Ranking nanobody variants against a DUF7716 protein

The target is a bacterial DUF7716 domain-containing protein.

Target sequence: MIKFIGIKNLIDSKENLSDYGFIYTLRNDDVETREGLLKCTFLLPENENDELLIESNKDYKNWLESPTFTDVVNNYMENHSDAATHSLINAVLHYWNHDDFLD

Starting nanobody, numbered sequentially along the chain: EVQLVESGGGVVQPGRSLRLSCAASGFTSGNSEQHWVRQAPGKGLEWIGNIEPDGTTNYNPSLKSLVTISRDDSTNTLYLQMNSLRAEDTAIYYCARWDEIGPVVSELYWGKGTLVTVSS

The two are predicted to dock like this:
């Protein structure tokens, strides 16, 4: 299982994320605000034991599917050269709230 | 490369005690969060407890009176003490350890497991 602290580090690692499955957060993490996402713990299972541990533990919740997260970031970057981190976070929050891509 | 090797499993009679060991090598950070988990036949993983880098231990409330987690930092060995063993404690026991692989990135590593069979 890989753990990233803060959405900036998750964005910076997008090329290394899985092509399937969910990204998970801690149950009490705030995924609905920029300030929350900057402090979130993001967990990506890499094997069957990781998946079983997540399923057995109430401290985790699913967030976005890994390929969905990557598509949201890549779509925004394709439409906005040299996008700043805060703009990429806003694109992710837009998708979370509206089920569509920003721009 | 992180390697975790569990030992101390085997067949044990009900009511006996058993201590499991997990020897760690190849990690890049100092003390890290370490876990014991188990999988009984036909069941999912059950979290037993952990030990934090500062030595704080946390336990599954249903098991906390039966188990004790400790470590020996000089040998990089994690221990699970189990008391008053019952048939339902029959499981494969795994250790897992976090290791920092970058400034803000960590990886969870698993051992291969050791089988404990509680049988009369």
């Amino acid at each position: 299982m890989i753990k990233f602290i803060g959405i900036k580090n998750l964005i910076d690692s997008k090329e290394n994320l899985s092509d399937y499955g969910f990204i998970y957060t801690l149950r009490n993490d705030d995924v609905e605000t920029r300030e929350g996402l900057l402090k979130c713990t993001f967990l990506l299972p890499e094997n069957e034991n990781d998946e079983l541990l997540i399923e057995s533990n109430k401290d985790y919740k699913n967030w976005l599917e890994s390929p969905t997260f990557t598509d949201v970031v890549n779509n925004y970057m394709e439409n906005h050269s040299d996008a700043a981190t805060h703009s990429l976070i806003n694109a992710v929050l837009h998708y979370w709230n509206h089920d569509d891509f920003l721009d | 490369e992180v390697q975790l090797v569990e030992s101390g499993g085997g067949v044990v009679q009900p009511g006996r005690s058993l201590r499991l060991s997990c020897a760690a090598s190849g990690f890049t950070s100092g003390n890290s969060e370490q876990h014991w988990v188990r999988q009984a036949p036909g069941k999912g993983l059950e979290w037993i407890g952990n030990i934090e880098p500062d030595g704080t231990t946390n336990y599954n409330p249903s098991l906390k009176s039966l188990v004790t987690i400790s470590r020996d930092d000089s040998t990089n060995t994690l221990y699970l003490q189990m008391n008053s063993l019952r048939a339902e404690d029959t499981a494969i026991y795994y250790c897992a350890r976090w290791d920092e692989i970058g400034p803000v990135v960590s990886e969870l590593y698993w051992g291969k497991g050791t089988l404990v069979t509680v049988s009369s």

No experiment stands behind the structures or binding outcomes described here; all are computed predictions.

Following W98Y and E107F, both in its CDR3 loop, how does the binder compare with the starting design in binding the target?

Prediction: It binds far worse. In the starting design, binder W98 rests against target M1, K3 and L43, while binder E107 lies near target E46, another negative charge. The variant cannot be placed reliably on the target, so there are no new contacts to show which swap does the harm. Neither is kept.

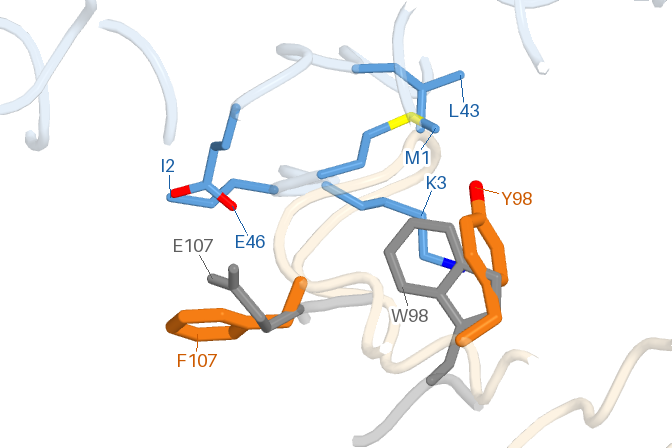
W98Y and E107F overlaid on the starting pose near target M1, I2, K3, L43 and E46, with old side chains gray, new ones orange and target residues blue. Here and below, any dashes link polar atoms that lie close in one sampled model; the discussion ignores those that don't recur across predictions.

How should the variant with the CDR3 swaps V104D and L108V be ranked against the starting design?

Prediction: Below it. Binder positions 104 and 108 keep their backbone hydrogen bonds to target I5 and M1, respectively. The aspartate lies against I5, whereas V104 meets target N9, and the shorter side chain at 108 still touches M1. A charge beside the nonpolar I5 may be costly, or valine may cover M1 less well, but the two effects cannot be separated. The starting design stays.

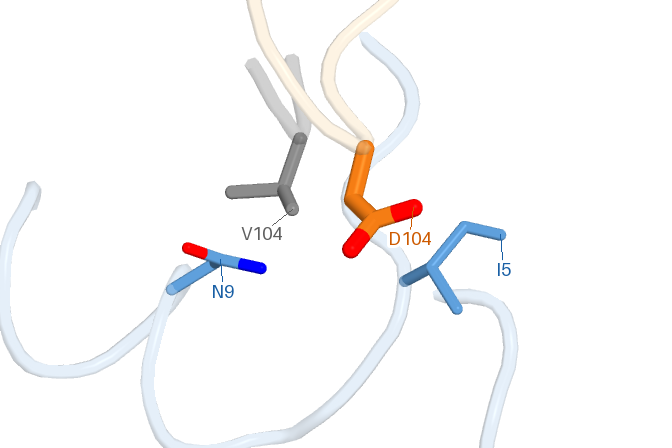
V104D beside target I5 and N9.

Is the pairing of W98Y with E107V deleterious to binding?

Prediction: No; it is advantageous, and this variant becomes the best design so far. Binder Y98 keeps the tryptophan's contacts with target M1 and K3 but not L43, and binder V107 only grazes target M1 and E46. Elsewhere, binder E33 gains a salt bridge to target K3, and binder W47 a backbone hydrogen bond to target S56. Relief of the repulsion with E46 is a plausible cause, though the swaps arrive together. The first variant also carries Y98, so the gap between the two comes from having valine rather than phenylalanine at 107.

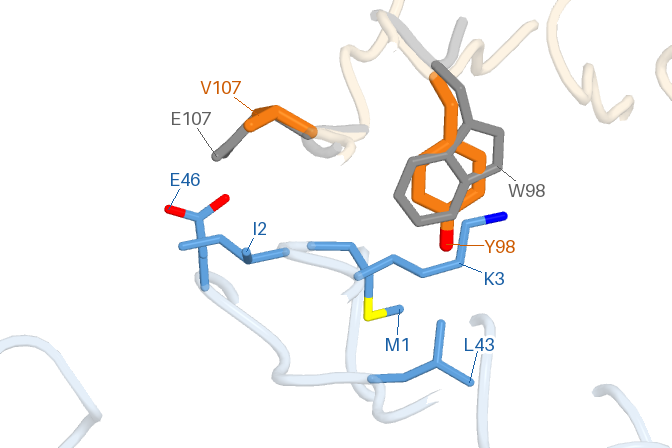
W98Y and E107V with target M1, I2, K3, L43 and E46.

Following H35F in CDR1, how does the binder compare with the best design so far?

Prediction: It binds comparably. Histidine and phenylalanine each make only glancing contact with target Y60, which suggests that this position contributes little. Binder W47 loses its hydrogen bond to target S56 and its packing against L53 and S56, at no evident cost. H35 is retained.

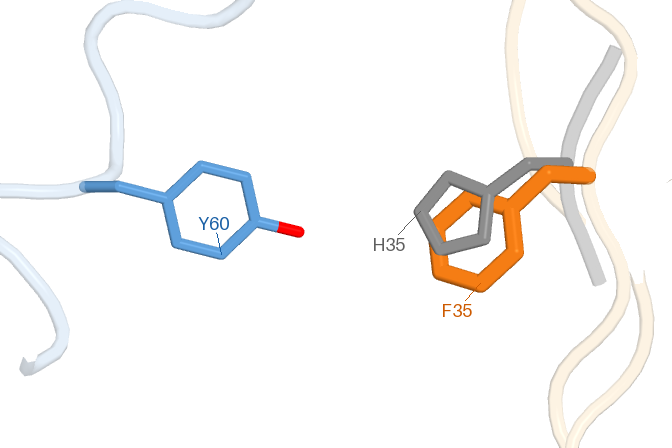
H35F next to target Y60.

Where should the V104P variant rank against the best design so far?

Prediction: Far below it. In that design, binder V104 lies against target I5 and N9 and makes a backbone hydrogen bond with I5. With proline, no dependable bound structure emerges. Proline lacks an amide hydrogen and restricts the backbone's shape, so it probably disrupts the pairing between CDR3 and the target strand that carries I5. The swap is dropped.

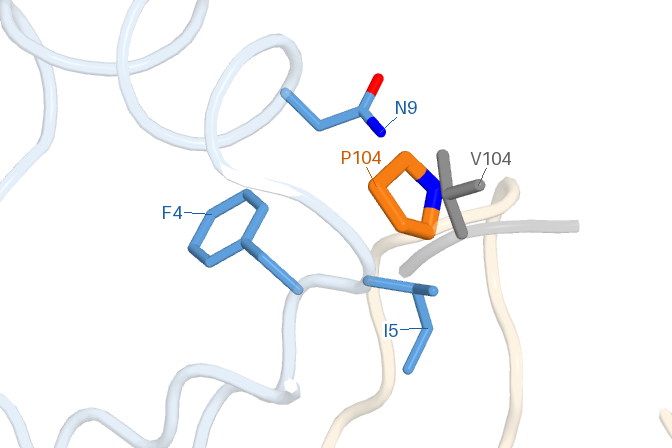
V104P superimposed on the earlier pose, with target F4, I5 and N9.

Are the CDR3 swaps Y98V and L108F, made together, deleterious to binding?

Prediction: Yes, severely. Before the swaps, binder Y98 covers target M1 and K3, and binder L108 holds M1 through both side-chain packing and a backbone hydrogen bond. Afterward, the binder's position on the target is uncertain. Valine may be too small to replace the ring at 98, or phenylalanine too bulky at 108, and either could disturb the fit around M1. Both are discarded.

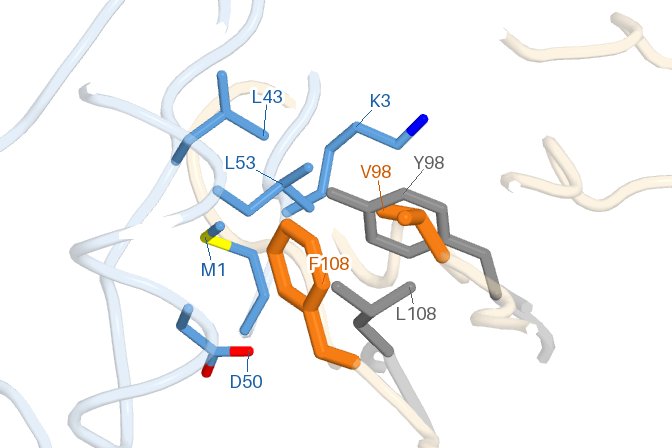
Y98V and L108F laid over the earlier pose, with target M1, K3, L43, D50 and L53.

After L108E alone, how does the binder compare with the best design so far?

Prediction: It binds far worse. Leucine gives target M1 a nonpolar partner, whereas the glutamate variant finds no convincing placement. A carboxylate is likely a poor match for the methionine side chain, particularly with the acidic target D50 in the vicinity. L108 stays.

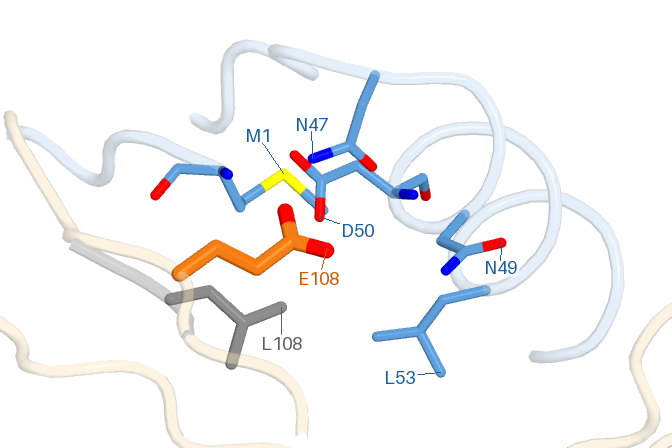
L108E on the earlier pose, among target M1, N47, N49, D50 and L53.

How should the V107A variant be ranked against the best design so far?

Prediction: Level with it. Binder V107 merely brushes target M1 and E46, and alanine is just as lightly engaged, with target M1 and I2. The valine side chain apparently supplies little packing, which fits the idea that its earlier value lies in displacing a negative charge. V107 remains in place.

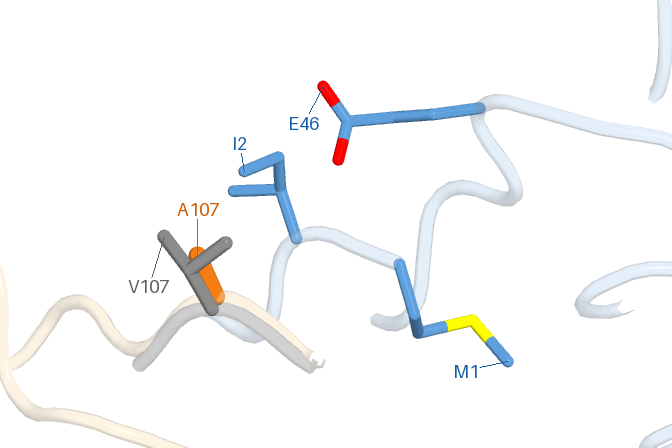
V107A near target M1, I2 and E46.

Is it deleterious to combine Y98W with S106W in CDR3?

Prediction: No, it is neutral. Tryptophan at 98 regains target L43 alongside M1 and K3. At 106, tryptophan does what serine does, lying against target K3 and hydrogen bonding to it backbone to backbone. Binder L45 trades target N49 for contact with L53 and a backbone hydrogen bond to S56, while binder E33 loses its salt bridge to K3 and binder W47 parts from L53. Gains and losses may roughly cancel, and neither swap is carried forward.

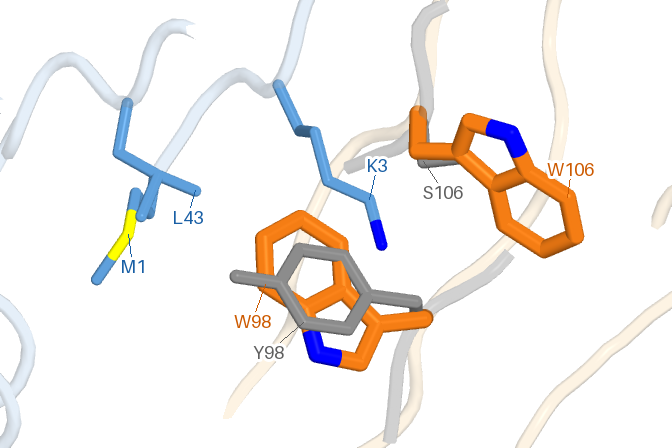
Y98W and S106W with target M1, K3 and L43.

Following V104Y, how does the binder compare with the best design so far?

Prediction: It binds better, and Y104 is carried forward with Y98 and V107. Like valine, the tyrosine makes the backbone hydrogen bond with target I5 and sits against target I5 and N9. Since the partners are unchanged, the contacts alone do not explain the gain. One inference is that a broad ring covers this patch more fully than a small branched side chain.

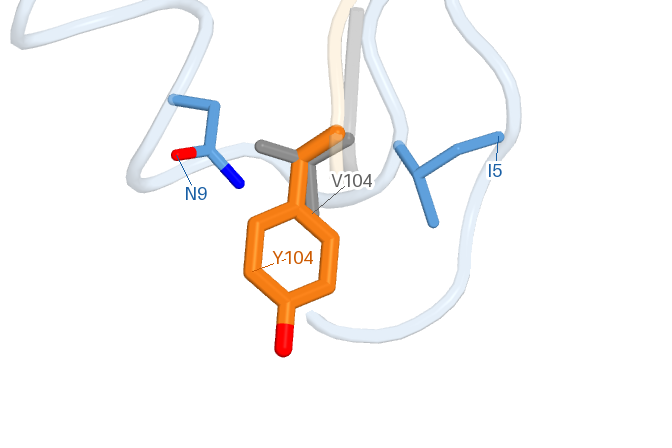
V104Y alongside target I5 and N9.

Where does the Y98F variant rank against the best design so far?

Prediction: Level with it. Binder Y98 touches target M1 and K3, while phenylalanine keeps only K3. The hydroxyl seems dispensable, and the useful feature is probably an aromatic face against the lysine side chain, which tryptophan, tyrosine and phenylalanine can all offer. Y98 is kept.

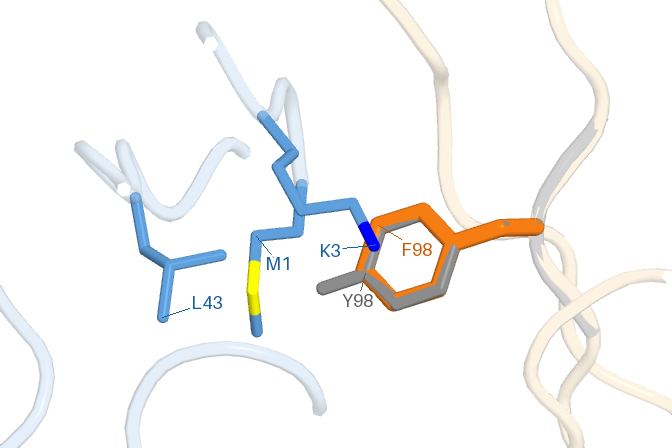
Y98F with target M1, K3 and L43.

Is S106K deleterious to binding of the target?

Prediction: Yes, it is deleterious. Lysine preserves both the backbone hydrogen bond and the packing that binder S106 has with target K3, so no lost contact accounts for the drop. Size alone is an unlikely cause, because the variant with tryptophan here holds its ground. More plausibly, the new positive charge is repelled by K3. Serine stays.

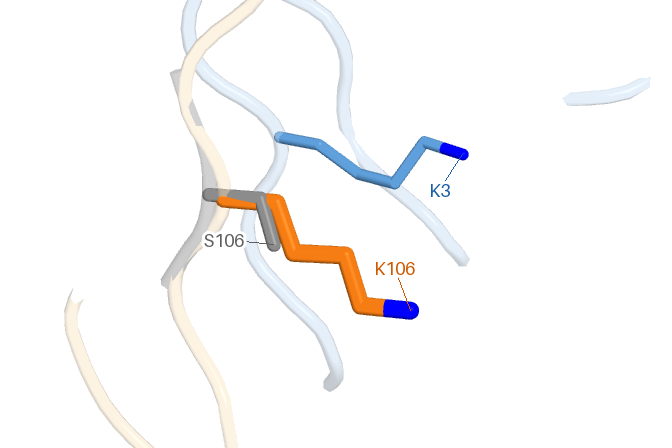
S106K beside target K3.

After Y104H, how does the binder compare with the best design so far?

Prediction: It binds comparably. Histidine retains the tyrosine's backbone hydrogen bond and packing with target I5 but no longer lies against target N9. This suggests that a ring over I5 matters more than reaching N9. With no clear gain, the design keeps Y104.

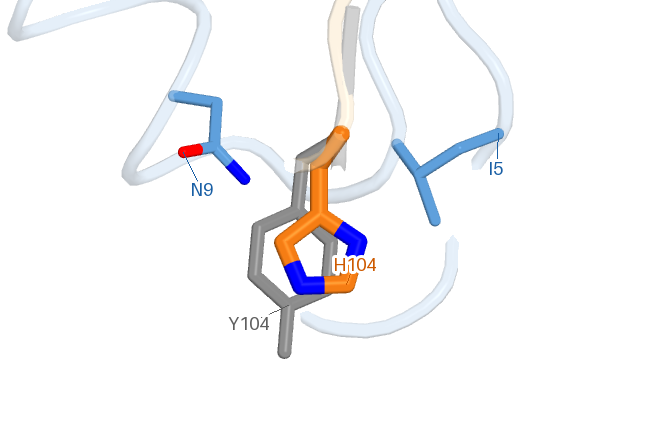
Y104H with target I5 and N9.

How should the L108Y variant be ranked against the best design so far?

Prediction: Far below it. Binder L108 fits against target M1 and bonds to its backbone, but the tyrosine variant yields no trustworthy complex. The space beside M1 may be too tight for a rigid ring, a reading that also fits the earlier variant containing L108F. Leucine is retained.

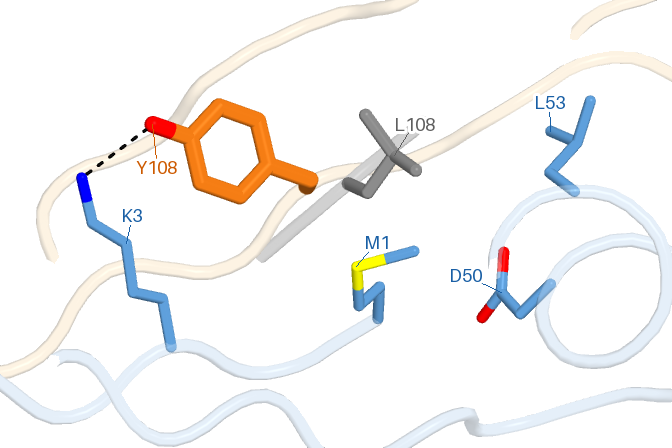
L108Y overlaid on the earlier pose, with target M1, K3, D50 and L53.

Does Y98D harm binding of the target?

Prediction: Yes, greatly. The aspartate forms a salt bridge with target K3 but gives up the tyrosine's packing against M1 and K3. Binder E33 loses its own bridge to K3, and binder W47 loses its contact with target L53 and its hydrogen bond to S56, although binder L45 picks up L53. One salt bridge seems merely to replace another, leaving nothing to pay for the missing ring. Y98 stays.

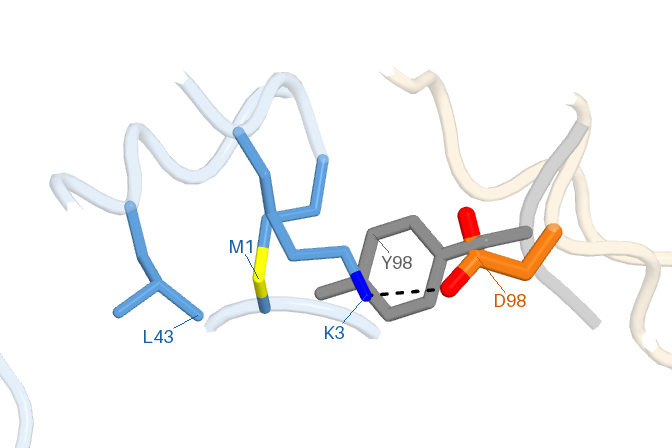
Y98D near target M1, K3 and L43.

Following V107R, how does the binder compare with the best design so far?

Prediction: It binds better, and the swap is kept. Where valine scarcely reaches target M1 and E46, arginine lies against target I2 and E46 and forms a salt bridge with E46. Its length and positive charge probably both help. A position that starts with a like charge near E46 now offers a complementary one.

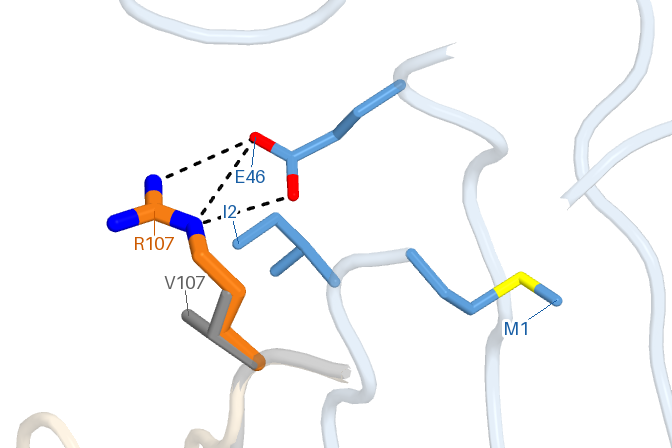
V107R with target M1, I2 and E46.

The best design overall differs from the start by W98Y, V104Y and E107R. It is predicted to bind far better than the starting design, and its interface is modelled with confidence.

Final sequence: EVQLVESGGGVVQPGRSLRLSCAASGFTSGNSEQHWVRQAPGKGLEWIGNIEPDGTTNYNPSLKSLVTISRDDSTNTLYLQMNSLRAEDTAIYYCARYDEIGPYVSRLYWGKGTLVTVSS

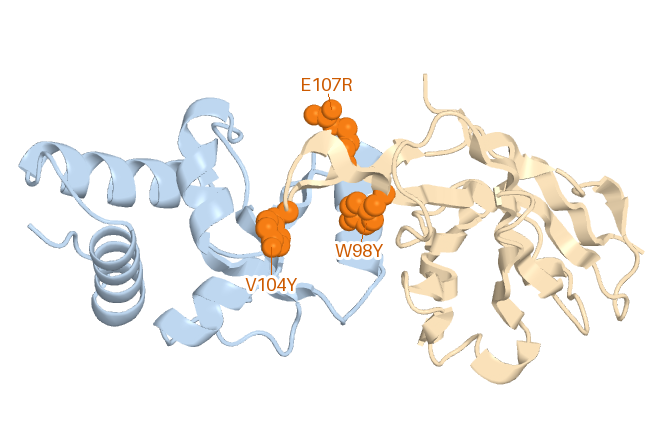
The whole final complex, with the target pale blue, the binder pale orange and the side chains that differ from the start shown as orange spheres.

The predictions favor a binder whose CDR3 runs along the target's N-terminal stretch, with backbone hydrogen bonds from binder positions 104, 106 and 108 to target I5, K3 and M1, respectively. Binder V105 meets target F4, and binder E33 in CDR1 pairs with K3. Framework residues L45, W47 and W110 engage the target's helical region from N49 to S56. Positions 33, 45, 47, 105 and 110 are never varied, so their preferences remain open.

Among binder side chains, the predictions favor an aromatic ring at 98 against target K3, tyrosine or histidine at 104 over target I5, and arginine at 107 reaching target E46. At 108 they prefer leucine against target M1, as every variant that replaces it ranks lower. Serine is sufficient at 106.

They argue against proline at 104, aspartate in place of the ring at 98, lysine at 106 beside the target's own lysine, phenylalanine at 107 and probably a negative charge there too, and an acidic or aromatic side chain at 108.